# Fitting a minibinder to a Pocilloporidae TIR domain-containing protein

A loop phenylalanine, touched by side chains from two binder helices, was the landmark of this site. The target was a TIR domain-containing protein from the coral family Pocilloporidae (possibly a single domain of it), and the binder was a 92-residue minibinder. All structures and binding effects here were computed, not measured.

Target sequence: MQYILFLYAESDKDEAEALKDYLQGKLRSFAELRNVGDAIAGEQEFTWELRRSHCVVLIVSRLSSSLIQNKRQEVEDEFVTFDGKVVHDEFKENKELLERLIIVSFTERNRNDWIPDGFDERKIFCLKAGV

Starting design: GEEEEAEEELEKLEELFAEVVRVLRGGGDDADEVFEKFEEFVEDSENKPIFMPFLVVVWILRYKRNRNNNPDEAEAEEAEEYLRFILDPFKR

The predicted pose of the binder on its target:
């Protein structure tokens, strides 16, 4: 069983979940796609879910970039749903995890969008509607 | 030995990548079969951390193509370029 973690801030939820549902349908039983809420229902830490995933899809937007750059958390229903500090630190220091990372944007790319240092831009995909 | 197994894995990978590129370019009704073979290859591979994100990329690019009214070859070219990138370390 392969685990795919979708990381997104609340402002990207609808589009991120649509993509996640599409991928889940295509991958069937080969992989399990989780958002952070699905993954931490058992009180697991954000860092642990990040490290156990075989692939991480990070949705980069103004809000998620701000959370990462300012090392802030987004909390929903008493659970951390996005931890900017963990994302910032883990992808800076862990090359193996960086190889598992795919970046998606639903908006036009902005020079202020967060991208890990040394990240291969061929793994960044713009899915803006109508493009 | 190990050298023969590595060469066989690379040859199988190249064949699977060619099939994936064909499907991304809009070829045939056999997309599910092609991706199923690729999934099996990835699951069995020692190089799983490199190939798992690629499988996700292939479907993301297909999702992008499905959202456009006028799909073009750019999505297939992006996947092919990414394929060549991850294959280069194995072709030395």
């Amino acid at each position: 069983m392969q685990y795919i973690l979708f990381l997104y801030a609340e402002s990207d939820k609808d589009e991120a979940e649509a993509l996640k549902d599409y991928l889940q349908g295509k991958l069937r039983s080969f992989a399990e796609l989780r958002n952070v809420g699905d993954a931490i229902a058992g009180e697991q830490e954000f860092t642990w879910e990040l490290r156990r995933s075989h692939c991480v899809v990070l949705i980069v937007s103004r809000l998620s970039s701000s959370l990462i750059q300012n090392k802030r958390q987004e909390v929903e229903d008493e659970f951390v749903t996005f931890d900017g500090k963990v994302v910032h630190d883990e992808f800076k220091e862990n090359k193996e995890l960086l190889e598992r990372l795919i970046i998606v944007s639903f908006t036009e790319r902005n020079r202020n969008d967060w991208i890990p240092d040394g990240f291969d831009e061929r793994k960044i995909f713009c899915l803006k509607a109508g493009v | 030995g190990e050298e023969e197994e590595a060469e066989e894995e690379l040859e199988k990978l190249e064949e699977l990548f060619a099939e994936v590129v064909r499907v991304l370019r809009g070829g045939g009704d056999d997309a599910d079969e092609v991706f199923e073979k690729f999934e099996e290859f990835v699951e069995d591979s020692e190089n799983k951390p490199i190939f798992m994100p690629f499988l996700v990329v292939v479907w993301i690019l297909r999702y992008k193509r499905n959202r456009n009214n006028n799909p073009d070859e750019a999505e297939a070219e992006e996947a092919e370029e990414y394929l060549r990138f991850i294959l280069d370390p194995f072709k030395r």

Substitutions always refer to the binder. Each mutant was built on and compared with the baseline, meaning the best design so far.

## Mutant 1: L55W/L61F/R62N/N68V

On binder helix 3, L55 touched target L27 and F30, L61 touched target F125, and R62 and N68 were peripheral. The mutant ranked worse. Binder N62 gained a hydrogen bond to target Y22, but W55 lost target F30. Tryptophan may have fitted poorly there, although no substitution was isolated.

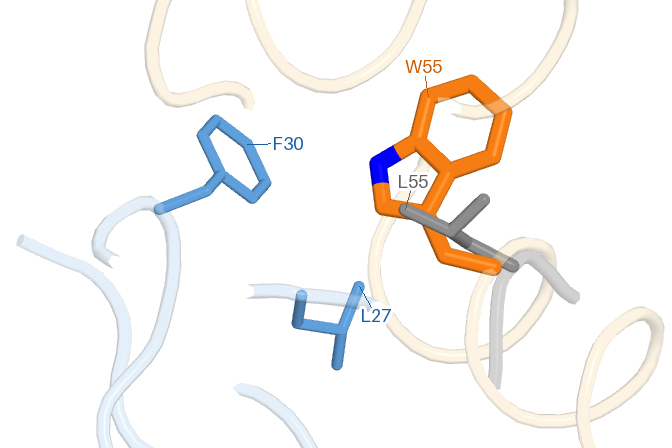
L55W beside target L27 and F30, with the old side chain gray, the new one orange and target residues blue. Throughout, dashed lines are the polar contacts of just the one model drawn; the description keeps to bonds found in a majority of the models.

## Mutant 2: E43T/P53L/L61S

Binder E43 lay against target F30, P53 against target C55, R100 and I102, and L61 against target F125. Predicted affinity was essentially unchanged. Leucine kept the proline's partners, while T43 and S61 largely let go of theirs, suggesting that those two contacts were dispensable.

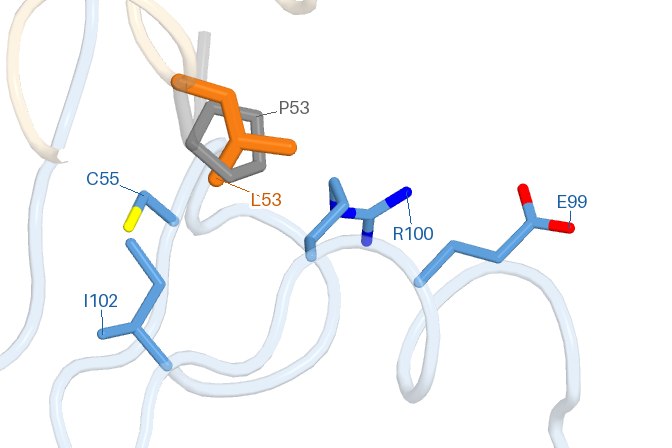
P53L with target C55, E99, R100 and I102.

## Mutant 3: K48N/I60V/F85T

Binder K48 grazed target Q2, I60 occupied a hydrophobic pocket of target L19, L23, F125 and L127, and F85 met target D120 and R122. The ranking hardly moved. The shorter V60 lost target L19 and L23, perhaps offset by new polar contacts from binder T85 and E81 to target R122.

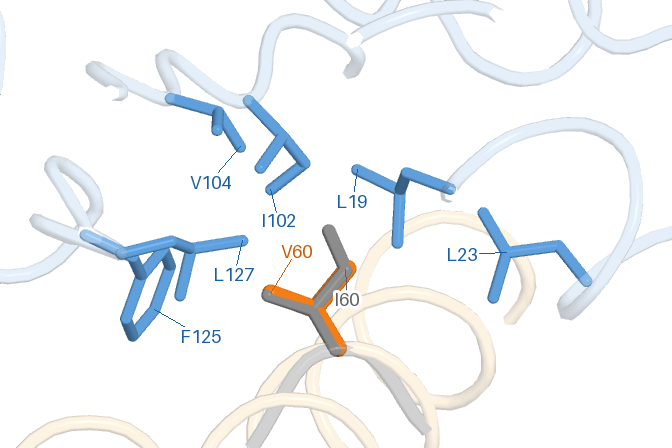
I60V among target L19, L23, F125 and L127.

## Mutant 4: E39Y/P49Y/I60W/F85Y

Binder E39 touched target F30, P49 skimmed target E99 and R100, I60 sat in the pocket, and F85 met target D120 and R122. This mutant ranked far worse. It could not be placed reliably on the target, leaving no contacts to interpret. Crowding by the larger rings was one possible cause.

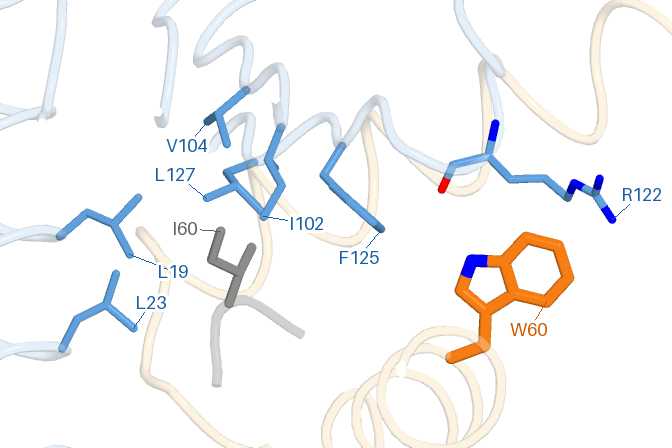
I60W laid onto the earlier design's pose, among target L19, L23, F125 and L127.

## Mutant 5: E81Y/Y82F

On binder helix 4, E81 rested against target R122 and Y82 against target K123. The mutant was predicted to bind about as tightly as the baseline. Both contacts survived and F82 also reached target F125, so the tyrosine hydroxyl seemed unnecessary here.

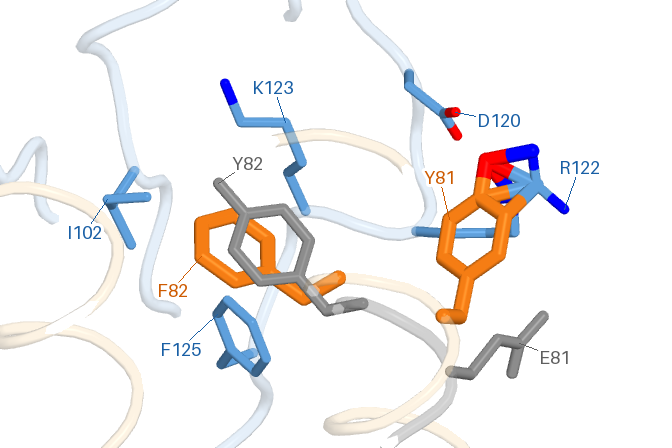
E81Y/Y82F near target R122, K123 and F125.

## Mutant 6: E36M/F85W

Binder E36, on helix 2, formed a salt bridge with target R28, while F85 leaned on target D120 and R122. Predicted affinity stayed level. Methionine gave up the bridge and W85 retained only target R122, implying that the bridge contributed little.

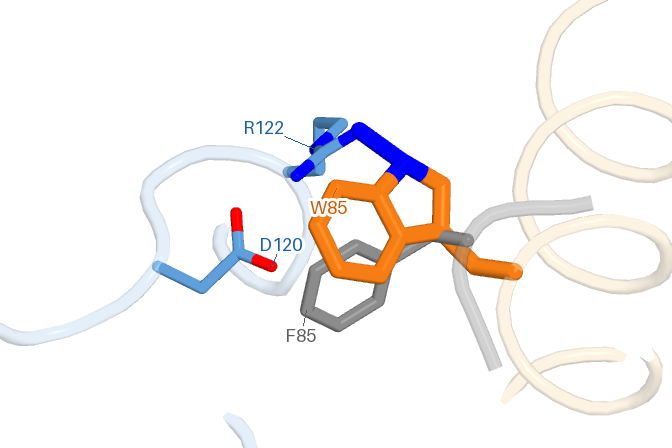
F85W beside target D120 and R122.

## Mutant 7: E43Q/L55V/F85L

Binder E43 and L55 shared target F30, with L55 also reaching target L27, and F85 met target D120 and R122. The result ranked alongside the baseline. Binder Q43 kept its contact, L85 touched target D120 and K123, and V55 only brushed target L27. Smaller hydrophobic residues appeared tolerable at 55 and 85.

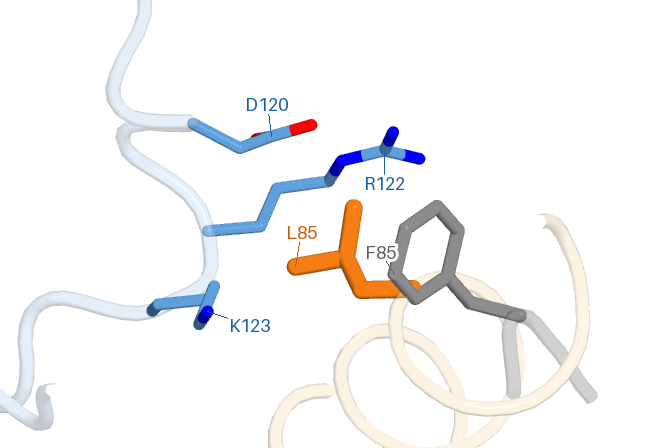
F85L with target D120, R122 and K123.

## Mutant 8: E39D/V56F

Binder E39 contacted target F30, and V56 faced target I4, C55 and I102. No clear change in predicted affinity followed. Binder D39 formed a salt bridge with target K26, and F56 extended to target L23, L27 and V57. Contacts lost elsewhere, and repulsion between binder R62 and target K26, may have cancelled these gains.

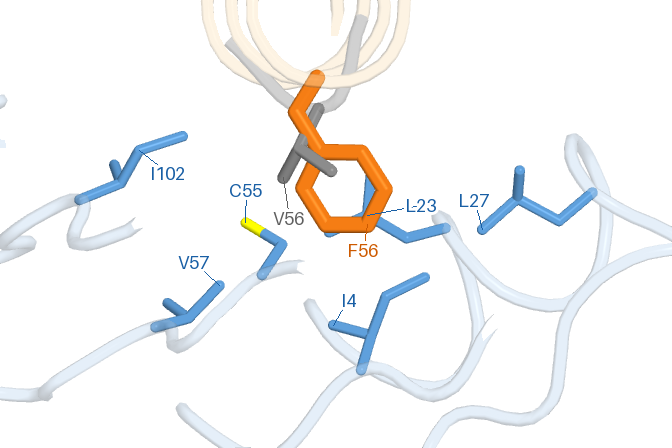
V56F among target I4, L23, L27, C55, V57 and I102.

## Mutant 9: D32E/M52L/I60M/E78Q

Binder D32 had no stable partner, and M52 touched target Q2, I4, F30 and H54. Binder I60 occupied the pocket, while E78 grazed target F125. Predicted affinity increased, and this mutant became the baseline.

The longer E32 formed a salt bridge with target K26, L52 met target I4, H54 and C55, and flexible M60 reached target V104. Binder Q78 hydrogen-bonded to the backbone of target E121, R122 and I124. Unlike glutamate, glutamine can donate hydrogen bonds, which plausibly suited this stretch, but the credit belonged to the whole set.

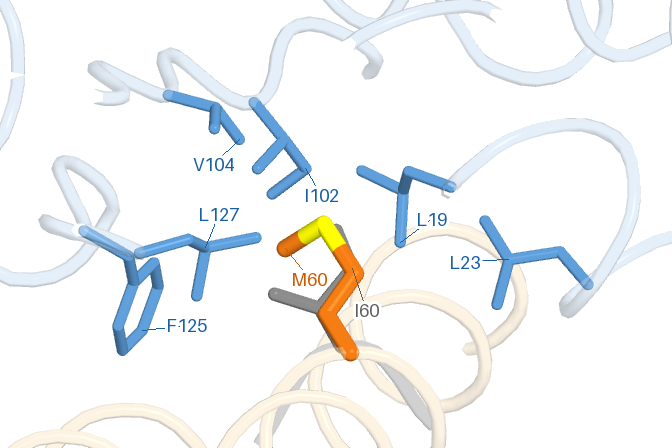
I60M among target L19, L23, V104, F125 and L127.

## Mutant 10: K48I/E75L/E81G

In the new baseline, binder K48 touched target Q2, E75 hydrogen-bonded to the backbone of target C126, and E81 skimmed target R122. The mutant ranked better and was carried forward. Binder I48 added target H54 and L52 picked up target F30, although L75 gave up the hydrogen bond. Better packing or the removal of charges near the interface may have outweighed that loss.

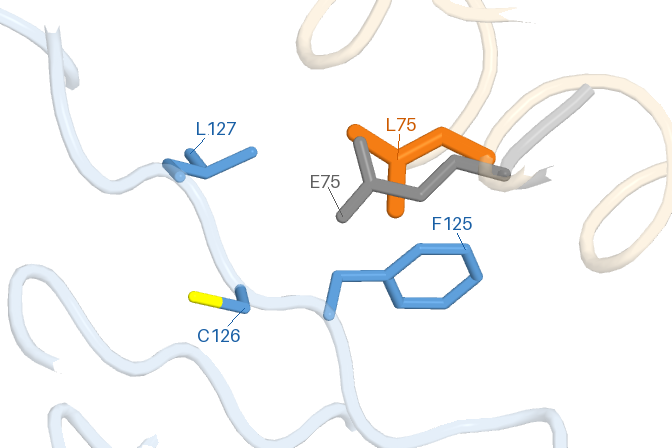
E75L beside target F125, C126 and L127.

## Mutant 11: E43W/M60L/K64W/Q78W

Binder E43 touched target F30, M60 filled the pocket, K64 lay along target L127, and Q78 held the target backbone. Predicted affinity was far lower. Binder W78 contacted target R122 and K123 without glutamine's hydrogen bonds, and the E32 bridge to target K26 disappeared. The added bulk probably could not replace those polar interactions.

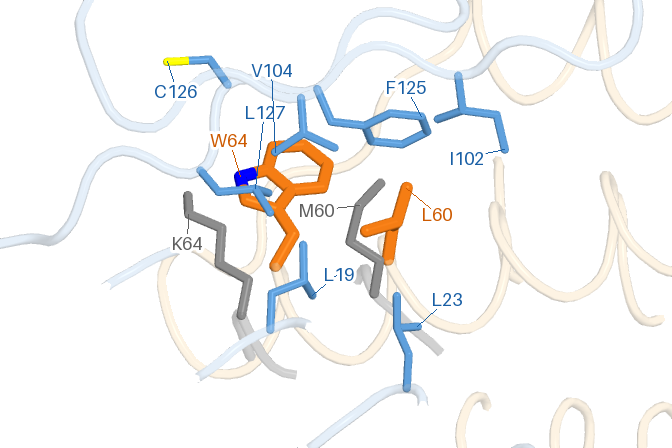
M60L/K64W near target L19, V104, F125 and L127.

## Mutant 12: E39F/Y63R

Binder E39 met target F30, and Y63 covered A18, L19 and Y22 on a target helix. The mutant was predicted to bind much more weakly. Binder R63 formed a salt bridge with target E15 and F39 touched target K26, but the pose shifted and binder V42 and L52 lost target F30. Either substitution could have disturbed the fit.

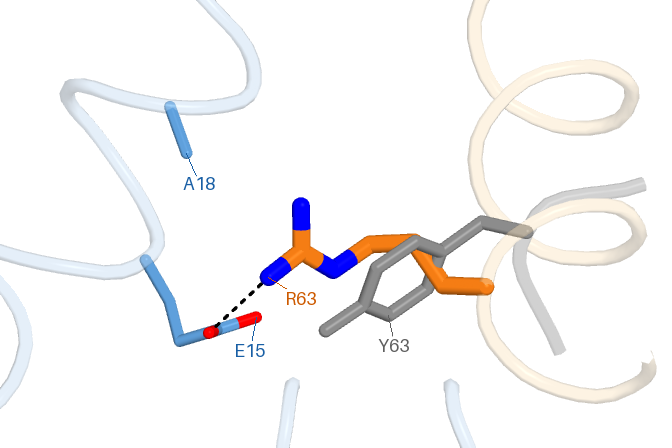
Y63R with target E15 and A18, the old binder laid onto the new pose.

## Mutant 13: E39N/R62L

Binder E39 again started against target F30, while R62 only brushed target Y22. Predicted affinity was higher, and both substitutions joined the baseline. Binder N39 hydrogen-bonded to the backbone of target K26, whereas L62 remained marginal. The short amide offered a plausible explanation, though removing a positive charge near that lysine might also have helped.

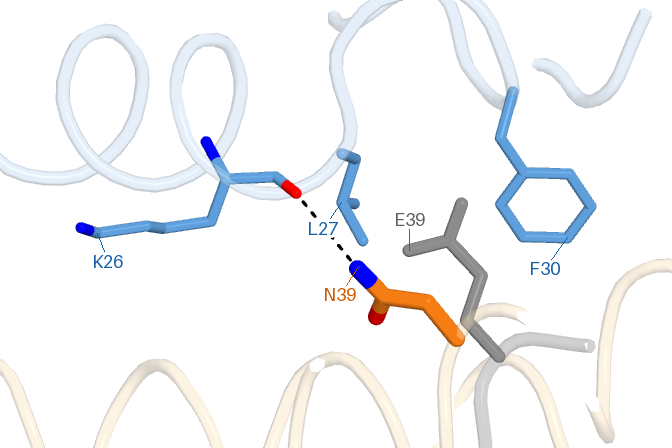
E39N beside target K26, L27 and F30.

## Mutant 14: N39F/Y63Q/Y82F

Binder N39 held the backbone of target K26, Y63 covered target A18, L19 and Y22, and Y82 touched target I102 and K123. Predicted affinity decreased sharply. The pose shifted, F39 lost the hydrogen bond, and Q63 left the target helix. Since Y82F had been tolerated in mutant 5, positions 39 and 63 were the likelier causes.

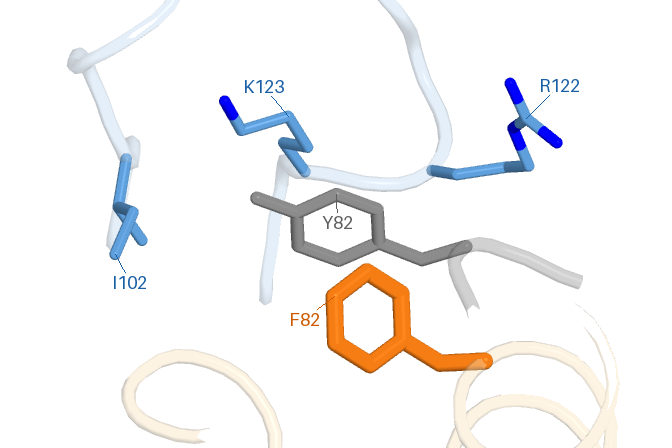
Y82F with target I102, R122 and K123.

## Mutant 15: E32M/E36Q/A79V

Binder E32 paired with target K26, E36 by now had no lasting partner, and A79 grazed target F125. The mutant ranked far worse. None of the new side chains engaged the target steadily, and the binder shifted, losing helix 2 contacts with target K26 and F30. The salt bridge may have been anchoring that helix.

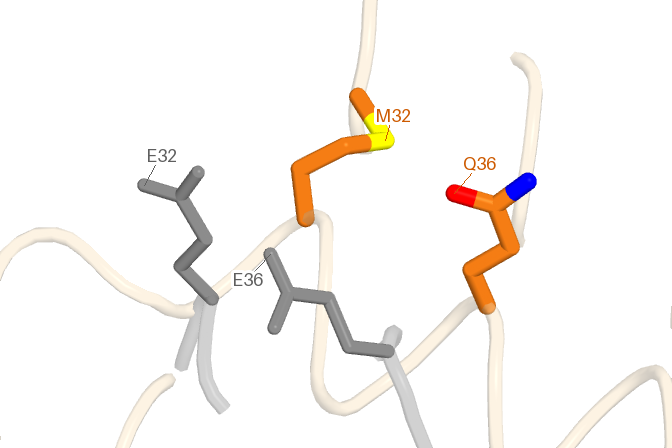
E32M/E36Q, the old binder laid onto the new pose, with no target residue close enough to draw.

## Mutant 16: W59L/K64F/D88E

Binder W59 lay against target Y22 and K26, K64 touched target L127, and loop residue D88 had no regular partner. Weaker binding was predicted. Binder F64 added target K128, but L59 lost target Y22, and the polar links from binder E32 and N39 to target K26 vanished. The broad tryptophan ring may have helped position that lysine.

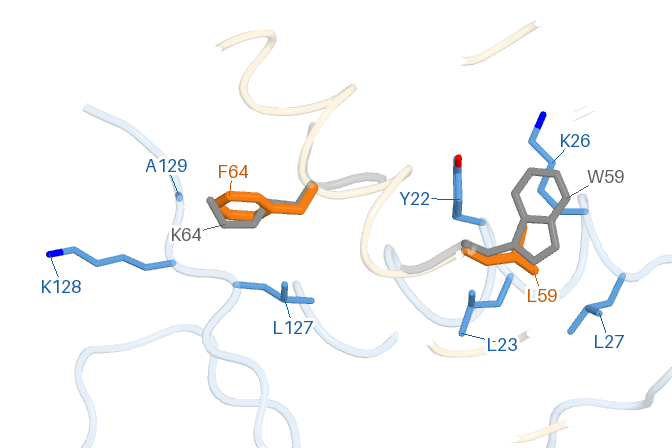
W59L/K64F near target Y22, K26, L127 and K128.

## Mutant 17: E43D/I48F/M60L/N68D

Binder E43 touched target F30, I48 touched target Q2, M60 filled the pocket, and N68 hydrogen-bonded to the backbone of target G130. The mutant ranked about the same and was not kept. Binder L60 lost target L19 and V104 and D68 lost the hydrogen bond, while F48 added target H54. This suggested that M60L alone did not explain mutant 11.

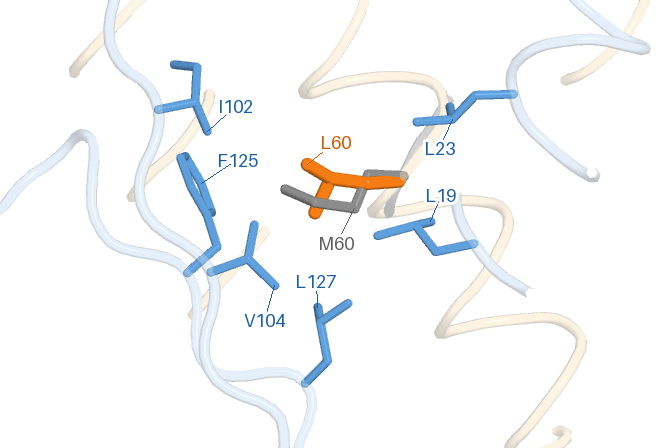
M60L among target L19, V104, F125 and L127.

## Mutant 18: E43M/W59E/Y63R

Binder E43 met target F30, while W59 and Y63 shared the target helix around Y22. Predicted affinity was lower. Binder E59 touched target L23 and K26 without forming a salt bridge, R63 lost target A18, and binder E32 and N39 released target K26. Charged residues seemed poor replacements for the two rings.

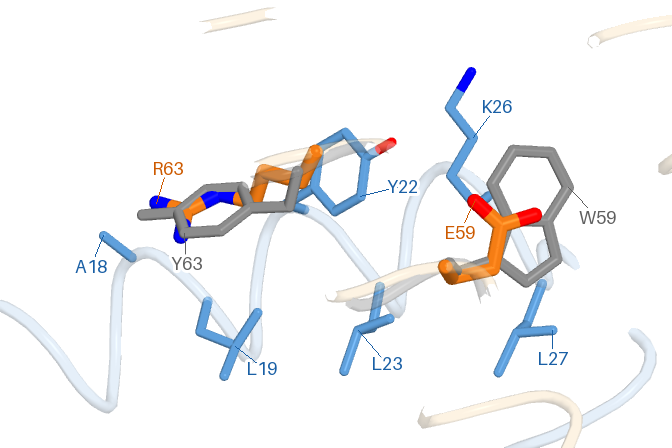
W59E/Y63R beside target A18, L19, Y22, L23 and K26.

## The overall best design

Mutant 13 was the best, ranking far better than the start, with a confidently predicted interface. It carried D32E/E39N/K48I/M52L/I60M/R62L/E75L/E78Q/E81G.

Final design: GEEEEAEEELEKLEELFAEVVRVLRGGGDDAEEVFEKFNEFVEDSENIPIFLPFLVVVWMLLYKRNRNNNPDEALAEQAEGYLRFILDPFKR

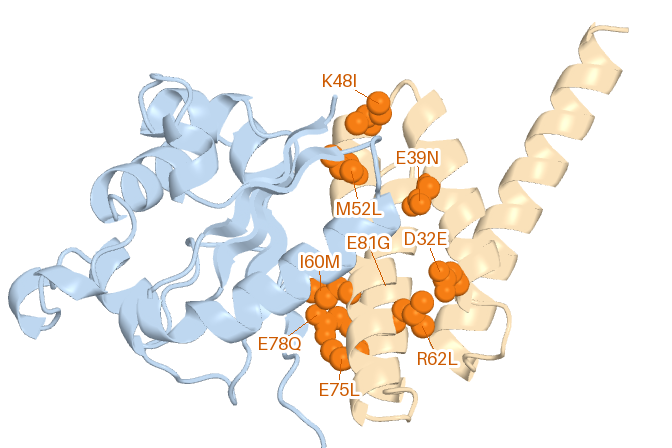
The final complex, with the target pale blue, the binder pale orange and side chains that differ from the start as orange spheres.

## What this target wants from a binder

The predictions favored a hydrophobic face on binder helix 3: leucine at 52 against target I4, F30 and C55, methionine at 60 reaching target V104, and aromatic W59 and Y63 around target Y22. Binder P53, L55 and V57 completed that face.

On the flanking helices, they favored specific polar partners: glutamate at 32 and asparagine at 39 for target K26, and glutamine at 78 for the backbone around target R122. Binder positions 43 and 85 accepted several kinds of side chain.

They disfavored combinations that put an aromatic residue at binder 39, placed tryptophan at 55, 60 or 78, replaced K64 with a ring, removed the rings at 59 or 63, or swapped E32 for methionine. Because substitutions always came in groups, each single-position preference remains an inference.